# Editing an antibody Fv against a RidA family protein

The target is a RidA family protein from Chloroflexota: MNPPRHALFVGLVFNEQDEPAEVVYIGAVPHYVILDDGFRRHVEAETVDRQVLELLRQQILANRELVTQGMLSMLGKDDLFTKAMIDASVQNIDRHVDVLFEQGLPEDTRTWLGMLGFKVVVNVHGEVVRLDAPGQEDWGGE

The starting Fv, with VH and VL each numbered sequentially: VH: EVQLVESGGNLVQPGGSLRLSCEVSGFTLSKSILSWVRQAPGQGLEWLSIIYPNGGTSYAESVKDRFTISRPDSKNTLYLQMNSLRAEDTGTYFCARISFRYLFGMDVWGQGTTVTVSS VL: DIQMTQSPSSLSASVGDRVTITCQASQDIGYSLNWYQQKPGKAPKLLIYGASKLFTGVSSKFSGSGSGTHFTLTISSLQPEDIATYYCQQHNMYSSSFGGGTKVEIK

In silico complex, binder last:
């Protein structure tokens, strides 16, 4: 039996109508439940989560120092999510991503991201159509 | 231009209530982290409250059951509702924006509004 | 929860002096410390963020250092426009606290 995988962004995923996606397990595999006019569409969480991680990697590569420093300040140097994002820009990311799926993000980290405005918007096909990141409003000031 | 302008400071009696306003311009209030900070005459700065983009709030223990931070939808105004006021609440009240870009530094401050609690 | 002890509470120095202000946290806060300048009758202004990073438009005569529980703010050459009270501030996800302040004057 494989170890269970975690949905990384529990409580942070929404459909295009701003309705939250629940997480359910089918076997040991977590799925986001995307509401489509009341119809419950199940999308494997890893499919959504990998799209989010790729978008974040692109943002880190484009704005490396700002994003890295912000994450270190807020989440700390020992935070697994922070380590994975740093390695996405400079080292082999695949190893850290697997650890993320095995351990998941701590609840405090997900709560904090949500408080700061982090939000994943998916369509009914499980495609990420928008990612709202912490501090986006501050970036427009420069 | 990014600005914060406080208003509503007044003379009130102990036990009274007062609502402070902080009008924002030049940025989106609902996507921002905002805070209230006060300063008693001749004293240091005291953090009071914070509100996050998702609406989550937190308070200093000294005001937790008496003060309420809010930002109603459709307004560009942050509020601080102050109830059961005490003489020690006398001071200048600032609203400030907290910046993720500047690692949670308060990068924009209002000019302050003065509250006096006296009989 | 986290107490910030700032010292000295006041100081007086000559024009051109190097001035150092310290701030101590009651527990390890990493680099999550900011410094502010407040002139009489004015709102505070951010000087240093993340313990050591200079806020936009701030003179390089200001510098910050430290991590964990011990932090310093240095003014390399004190001038009349630097007369102010200086505050350190820690932050976390749910709360913040300021040091007691250091009033800087010129002899």

Every structure and every effect on binding described here is computed by a prediction model, not measured.

1. We begin with VH K31M and VH F100H, and predicted affinity decreases sharply. In the starting design, VH Phe100 rests against target Gly70, Pro134 and Gly135, its backbone hydrogen-bonded to target Asp138, while VH Lys31 only grazes target Glu137. The candidate cannot be placed reliably, so we have no new contacts to explain the drop. The starting design remains the parent sequence.

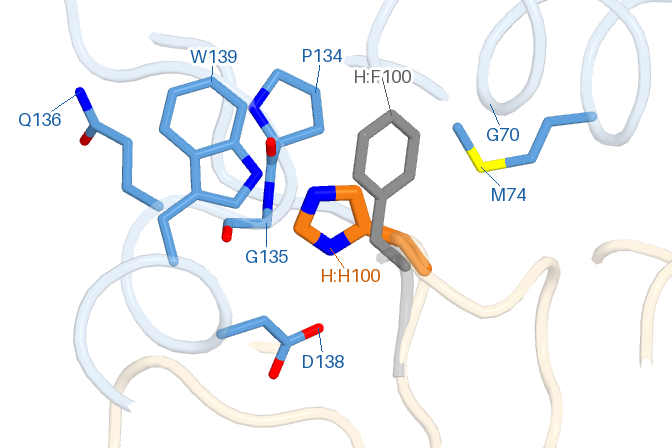
VH F100H, overlaid on the parent's pose, with the old side chain gray, the new one orange, and target residues including Gly70, Pro134 and Asp138 blue. These views use one predicted model apiece and draw its polar contacts as dashes; only those that persist from model to model count as bonds in the text.

2. Pairing VH F100Y with VH L103E leaves the score about level. VH Tyr100 keeps the phenylalanine's contacts and adds hydrogen bonds to the backbone of target Gly70 and Met71. However, VH Glu103 gives up the leucine's packing against target Gln69, and VL Lys53 loses its salt bridge to target Glu65. Gains and losses may cancel, and neither edit is kept.

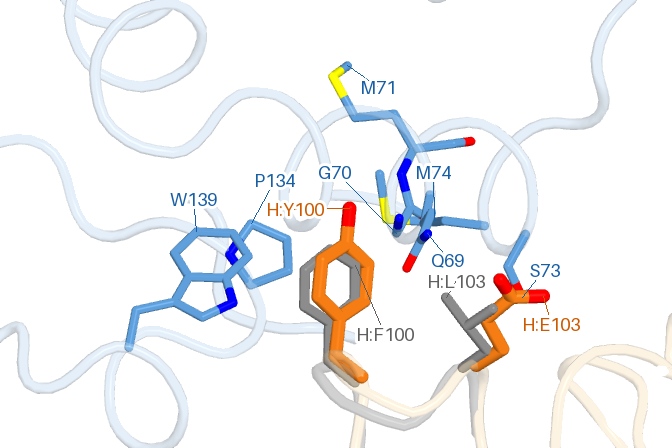
VH F100Y and VH L103E beside target Gln69, Gly70, Met71 and Ser73.

3. The candidate with VH Y52R and VH N54H is strongly disfavored by the calculation. In the parent sequence, VH Tyr52 covers target Met115 and Leu116, and VH Asn54 meets target Gly114 and Met115. No dependable pose emerges after the edits. A charged arginine plausibly suits this nonpolar patch poorly, though the histidine could also be responsible.

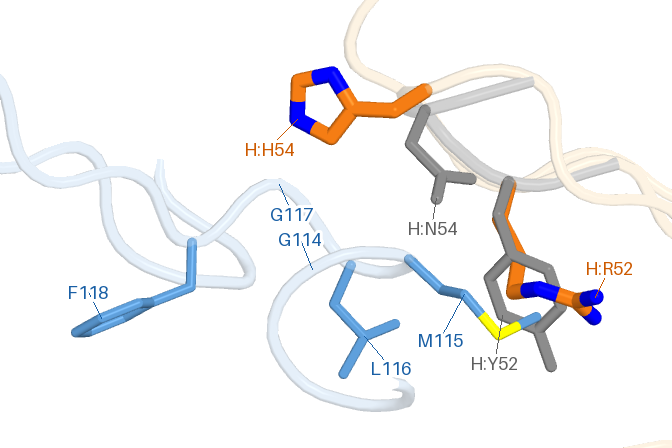
VH Y52R and VH N54H, overlaid on the parent's pose, near target Gly114, Met115 and Leu116.

4. With VH L103I and VL K53N, predicted affinity is essentially unchanged, and the parent sequence stands. Isoleucine lies against target Gln69 just as leucine does. VL Asn53 cannot maintain the lysine's salt bridge to target Glu65, which suggests that this charge pair contributes little.

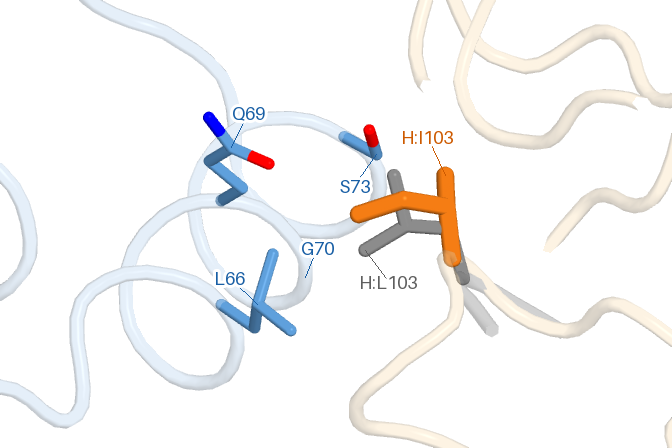
VH L103I with target Leu66, Gln69, Gly70 and Ser73.

5. Next come VH G56V and VH L103G, and the candidate is predicted to bind more tightly. VH Gly56 has no stable partner, whereas valine reaches target Met115. VH Gly103 gives up the packing on target Gln69, and nearby VH Phe100 gains target Leu116. Added hydrophobic contact is a likely explanation, although the edits are not separated. Both enter the parent sequence.

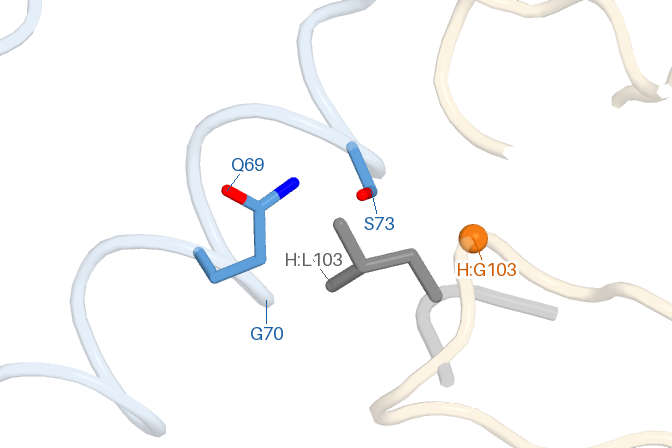
VH L103G with target Gln69, Gly70 and Ser73.

6. VH F104W with VL Y49K is predicted to impair binding severely. VH Phe104 sits against target Met74 and Leu116; the larger tryptophan meets target Trp112 instead. In the framework, VL Lys49 loses the tyrosine's contact with target Gln69. The Fv shifts, and backbone hydrogen bonds to target Glu137 and Asp138 disappear, perhaps because the added bulk or charge fits poorly.

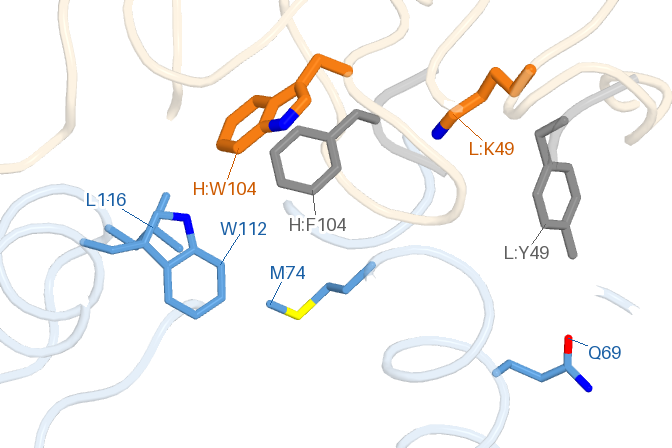
VH F104W and VL Y49K among target Gln69, Met74, Trp112 and Leu116.

7. The calculation is indifferent to VH R101W with VL G50A, so neither carries forward. VH Trp101 spreads over target Leu66, Val67, Pro134 and Trp139 and hydrogen-bonds to that proline's backbone, while VL Ala50 picks up target Gln69. But VH positions 100 and 101 lose their backbone hydrogen bonds to target Asp138. The new contacts seem only to compensate.

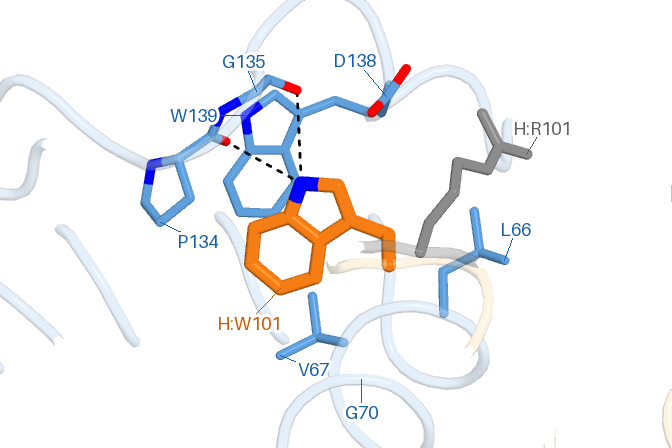
VH R101W with target Leu66, Val67, Pro134, Asp138 and Trp139.

8. The candidate carrying VH I33L and VH G103K is inferior by the score. VH Leu33 makes fuller contact with target Leu116, but VH Lys103 finds no lasting partner where glycine skims target Ser73. Elsewhere, VH Phe100 loses its backbone hydrogen bond to target Asp138, and VL Met93 leaves target Leu116. These indirect losses may outweigh the local gain.

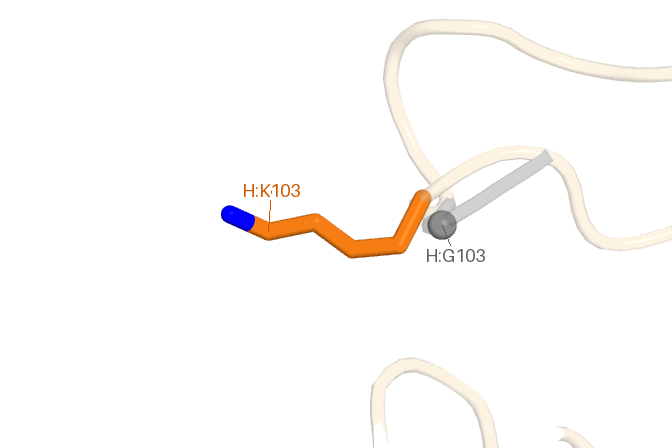
VH G103K, with the parent overlaid on the candidate's pose and no target residue near enough to draw.

9. When VH K31T accompanies VH F100Y, predicted affinity decreases. VH position 31 stays marginal to the interface. The pose moves, and VH Tyr100 contacts target Leu116 and Pro134 without the hydrogen bonds it makes in candidate 2. VH Thr28 loses its backbone bond to target Glu137, and VH positions 99 and 100 lose their bonds to target Asp138. What tyrosine does here apparently depends on the surrounding sequence.

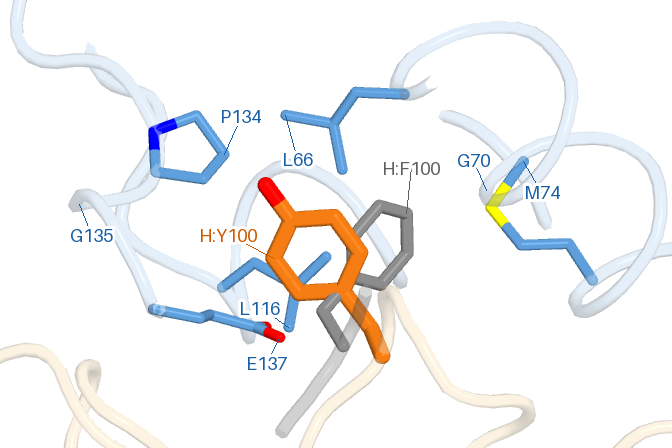
VH F100Y with target Gly70, Met74, Leu116 and Pro134.

10. With VH N54K and VL Y31Q, the Fv is predicted to bind far more weakly. VH Asn54 lies against target Gly114 and Met115, while VL Tyr31 covers target Gly76, Lys77 and Asp78 and shares a backbone hydrogen bond with that glycine. The candidate's placement is too uncertain to show which disturbance matters more.

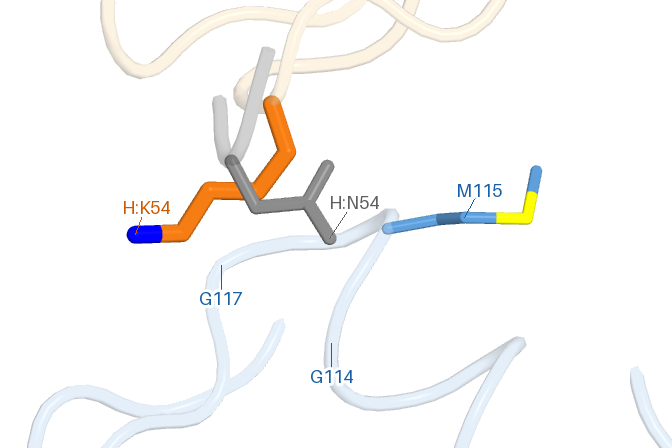
VH N54K beside target Gly114, Met115 and Gly117.

11. VH F100V with VL M93R is favored by the calculation. VH Val100 covers less of the target than phenylalanine but preserves the backbone hydrogen bond to target Asp138. VL Arg93 gives up target Met115 and Leu116, stays against target Trp112, and forms a salt bridge with target Asp108. Arginine plausibly fits because it offers both a nonpolar stem and a charged tip. VH Tyr52 also gains target Trp112, and VH Arg101 pairs with target Glu142. Both edits carry forward, with the credit unresolved.

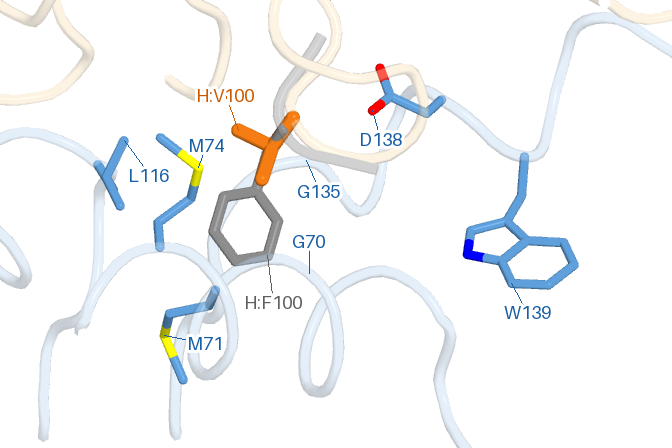
VH F100V with target Gly70, Met74, Leu116 and Asp138.

12. Together, VH T28N and VH Y52M are predicted to impair binding. VH Thr28 hydrogen-bonds to target Glu137 through both backbone and side chain, and asparagine keeps neither bond. VH Met52 retains target Met115 and Leu116 but loses target Trp112. Bonds to target Asp138 also go, and a new backbone bond between VH Asn54 and target Met115 appears insufficient to compensate.

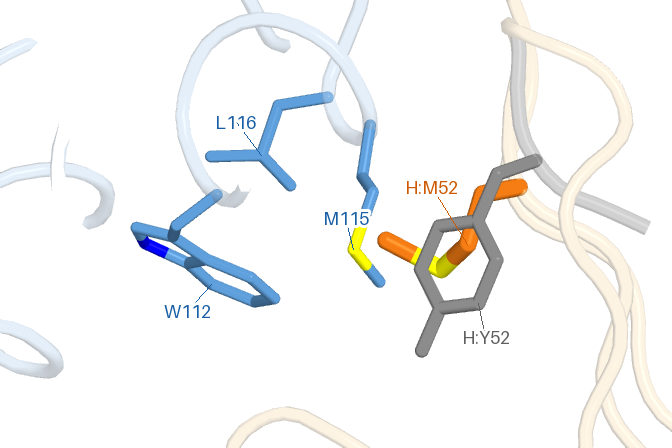
VH Y52M with target Trp112, Met115 and Leu116.

13. With VH P53V and VH G103L, predicted affinity increases. VH Val53 keeps the proline's contacts with target Leu116 and Gly117 and adds a backbone-to-backbone hydrogen bond with target Met115, possibly because valine has the amide hydrogen that proline lacks. The restored VH Leu103 now leans on target Ser73. Either edit could account for the gain, which comes despite losing the salt bridge to target Glu142. Both join the parent sequence.

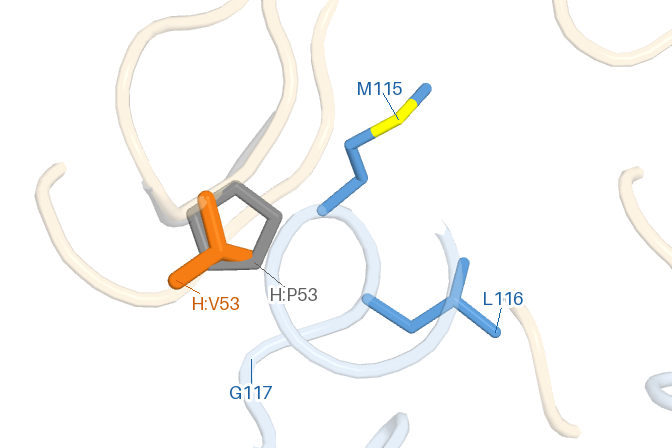
VH P53V beside target Met115, Leu116 and Gly117.

14. VH K31R plus VH V53I scores about the same as the parent sequence, which is retained. VH Ile53 reproduces the valine's contacts, so its extra carbon seems to add little. VH Arg31 approaches the like-charged target Arg130, and VH Thr28 loses its backbone bond to target Glu137, without an evident net cost.

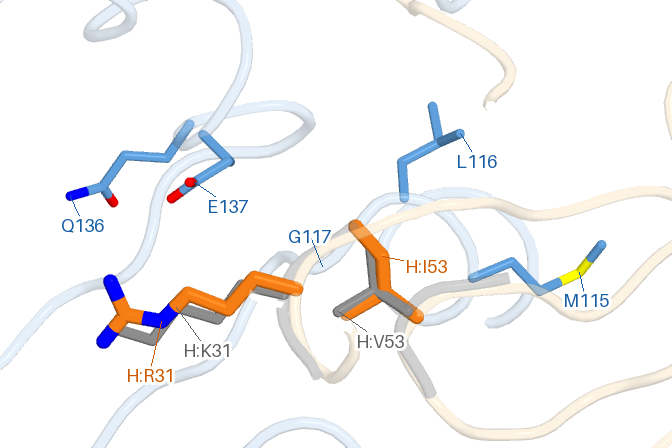
VH V53I and VH K31R with target Met115, Leu116, Gln136 and Glu137.

15. The calculation disfavors VH F27Q with VL R93Y. VH Gln27 gains a hydrogen bond to the backbone of target Glu137, a residue the phenylalanine only brushes. VL Tyr93 covers target Trp112, Met115 and Leu116 but forfeits the salt bridge to target Asp108. The Fv also moves, separating VH Tyr52 from target Trp112 and VH Val100 from target Met74. These losses probably outweigh the additions.

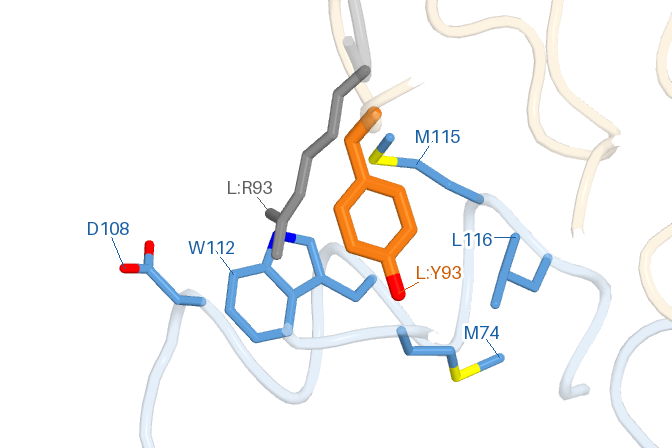
VL R93Y with target Asp108, Trp112, Met115 and Leu116.

16. VH V56I and VH L103S leave predicted affinity roughly where it is, and neither is adopted. Isoleucine contacts target Met115 as valine does. VH Ser103 only grazes target Ser73, although the VH Val100 backbone now hydrogen-bonds to that residue. A large side chain at VH position 103 appears dispensable.

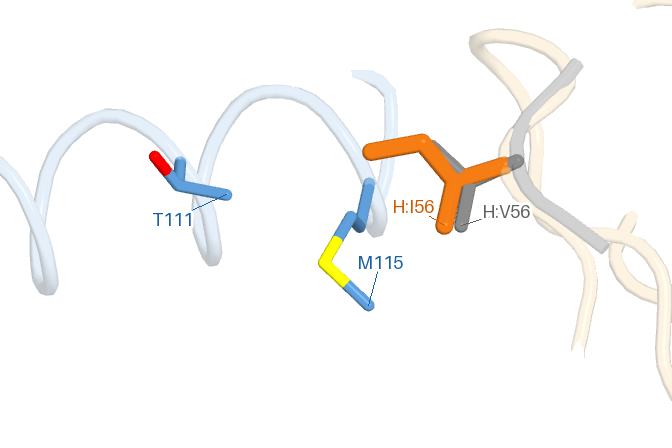
VH V56I beside target Thr111 and Met115.

The best design overall is candidate 13: VH: EVQLVESGGNLVQPGGSLRLSCEVSGFTLSKSILSWVRQAPGQGLEWLSIIYVNGVTSYAESVKDRFTISRPDSKNTLYLQMNSLRAEDTGTYFCARISVRYLFGMDVWGQGTTVTVSS VL: DIQMTQSPSSLSASVGDRVTITCQASQDIGYSLNWYQQKPGKAPKLLIYGASKLFTGVSSKFSGSGSGTHFTLTISSLQPEDIATYYCQQHNRYSSSFGGGTKVEIK

It carries VH P53V, VH G56V, VH F100V and VL M93R, with VH position 103 back at its original leucine. It is far superior to the start by the score, and its interface is predicted with moderate confidence.

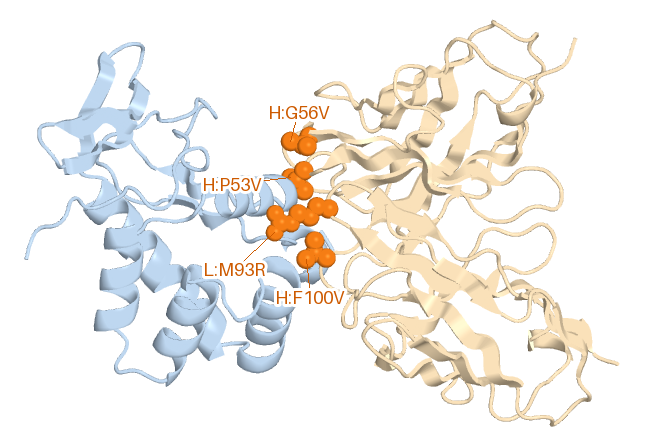
The whole final complex, with the target pale blue, the Fv pale orange, and side chains that differ from the start as orange spheres.

So what does this target want? The predictions favor covering target Trp112, Met115 and Leu116 with aromatic and aliphatic side chains: VH Tyr52, VH Phe104 and VL Tyr94, plus valine or isoleucine at VH positions 53 and 56. Polar contacts border this patch. VL Arg93 pairs with target Asp108, while VH Asn54 and the backbone of VH Val53 hydrogen-bond to the target's backbone.

The predictions also favor keeping VH Ser99, Val100 and Arg101 hydrogen-bonded to target Asp138, largely through their backbone, and a compact valine suffices at VH position 100. VH Thr28 supplies a bond to target Glu137, though losing it is not always costly. VH position 103 accepts side chains from glycine to leucine.

As for what to avoid, the calculation disfavors candidates that put positive charge at VH position 52 or 54, combine VH Trp104 with VL Lys49, or replace VL Arg93 with tyrosine. Because the edits come in pairs, these remain cautions about combinations. Throughout, new contacts that come with a shifted pose accompany weaker predicted binding.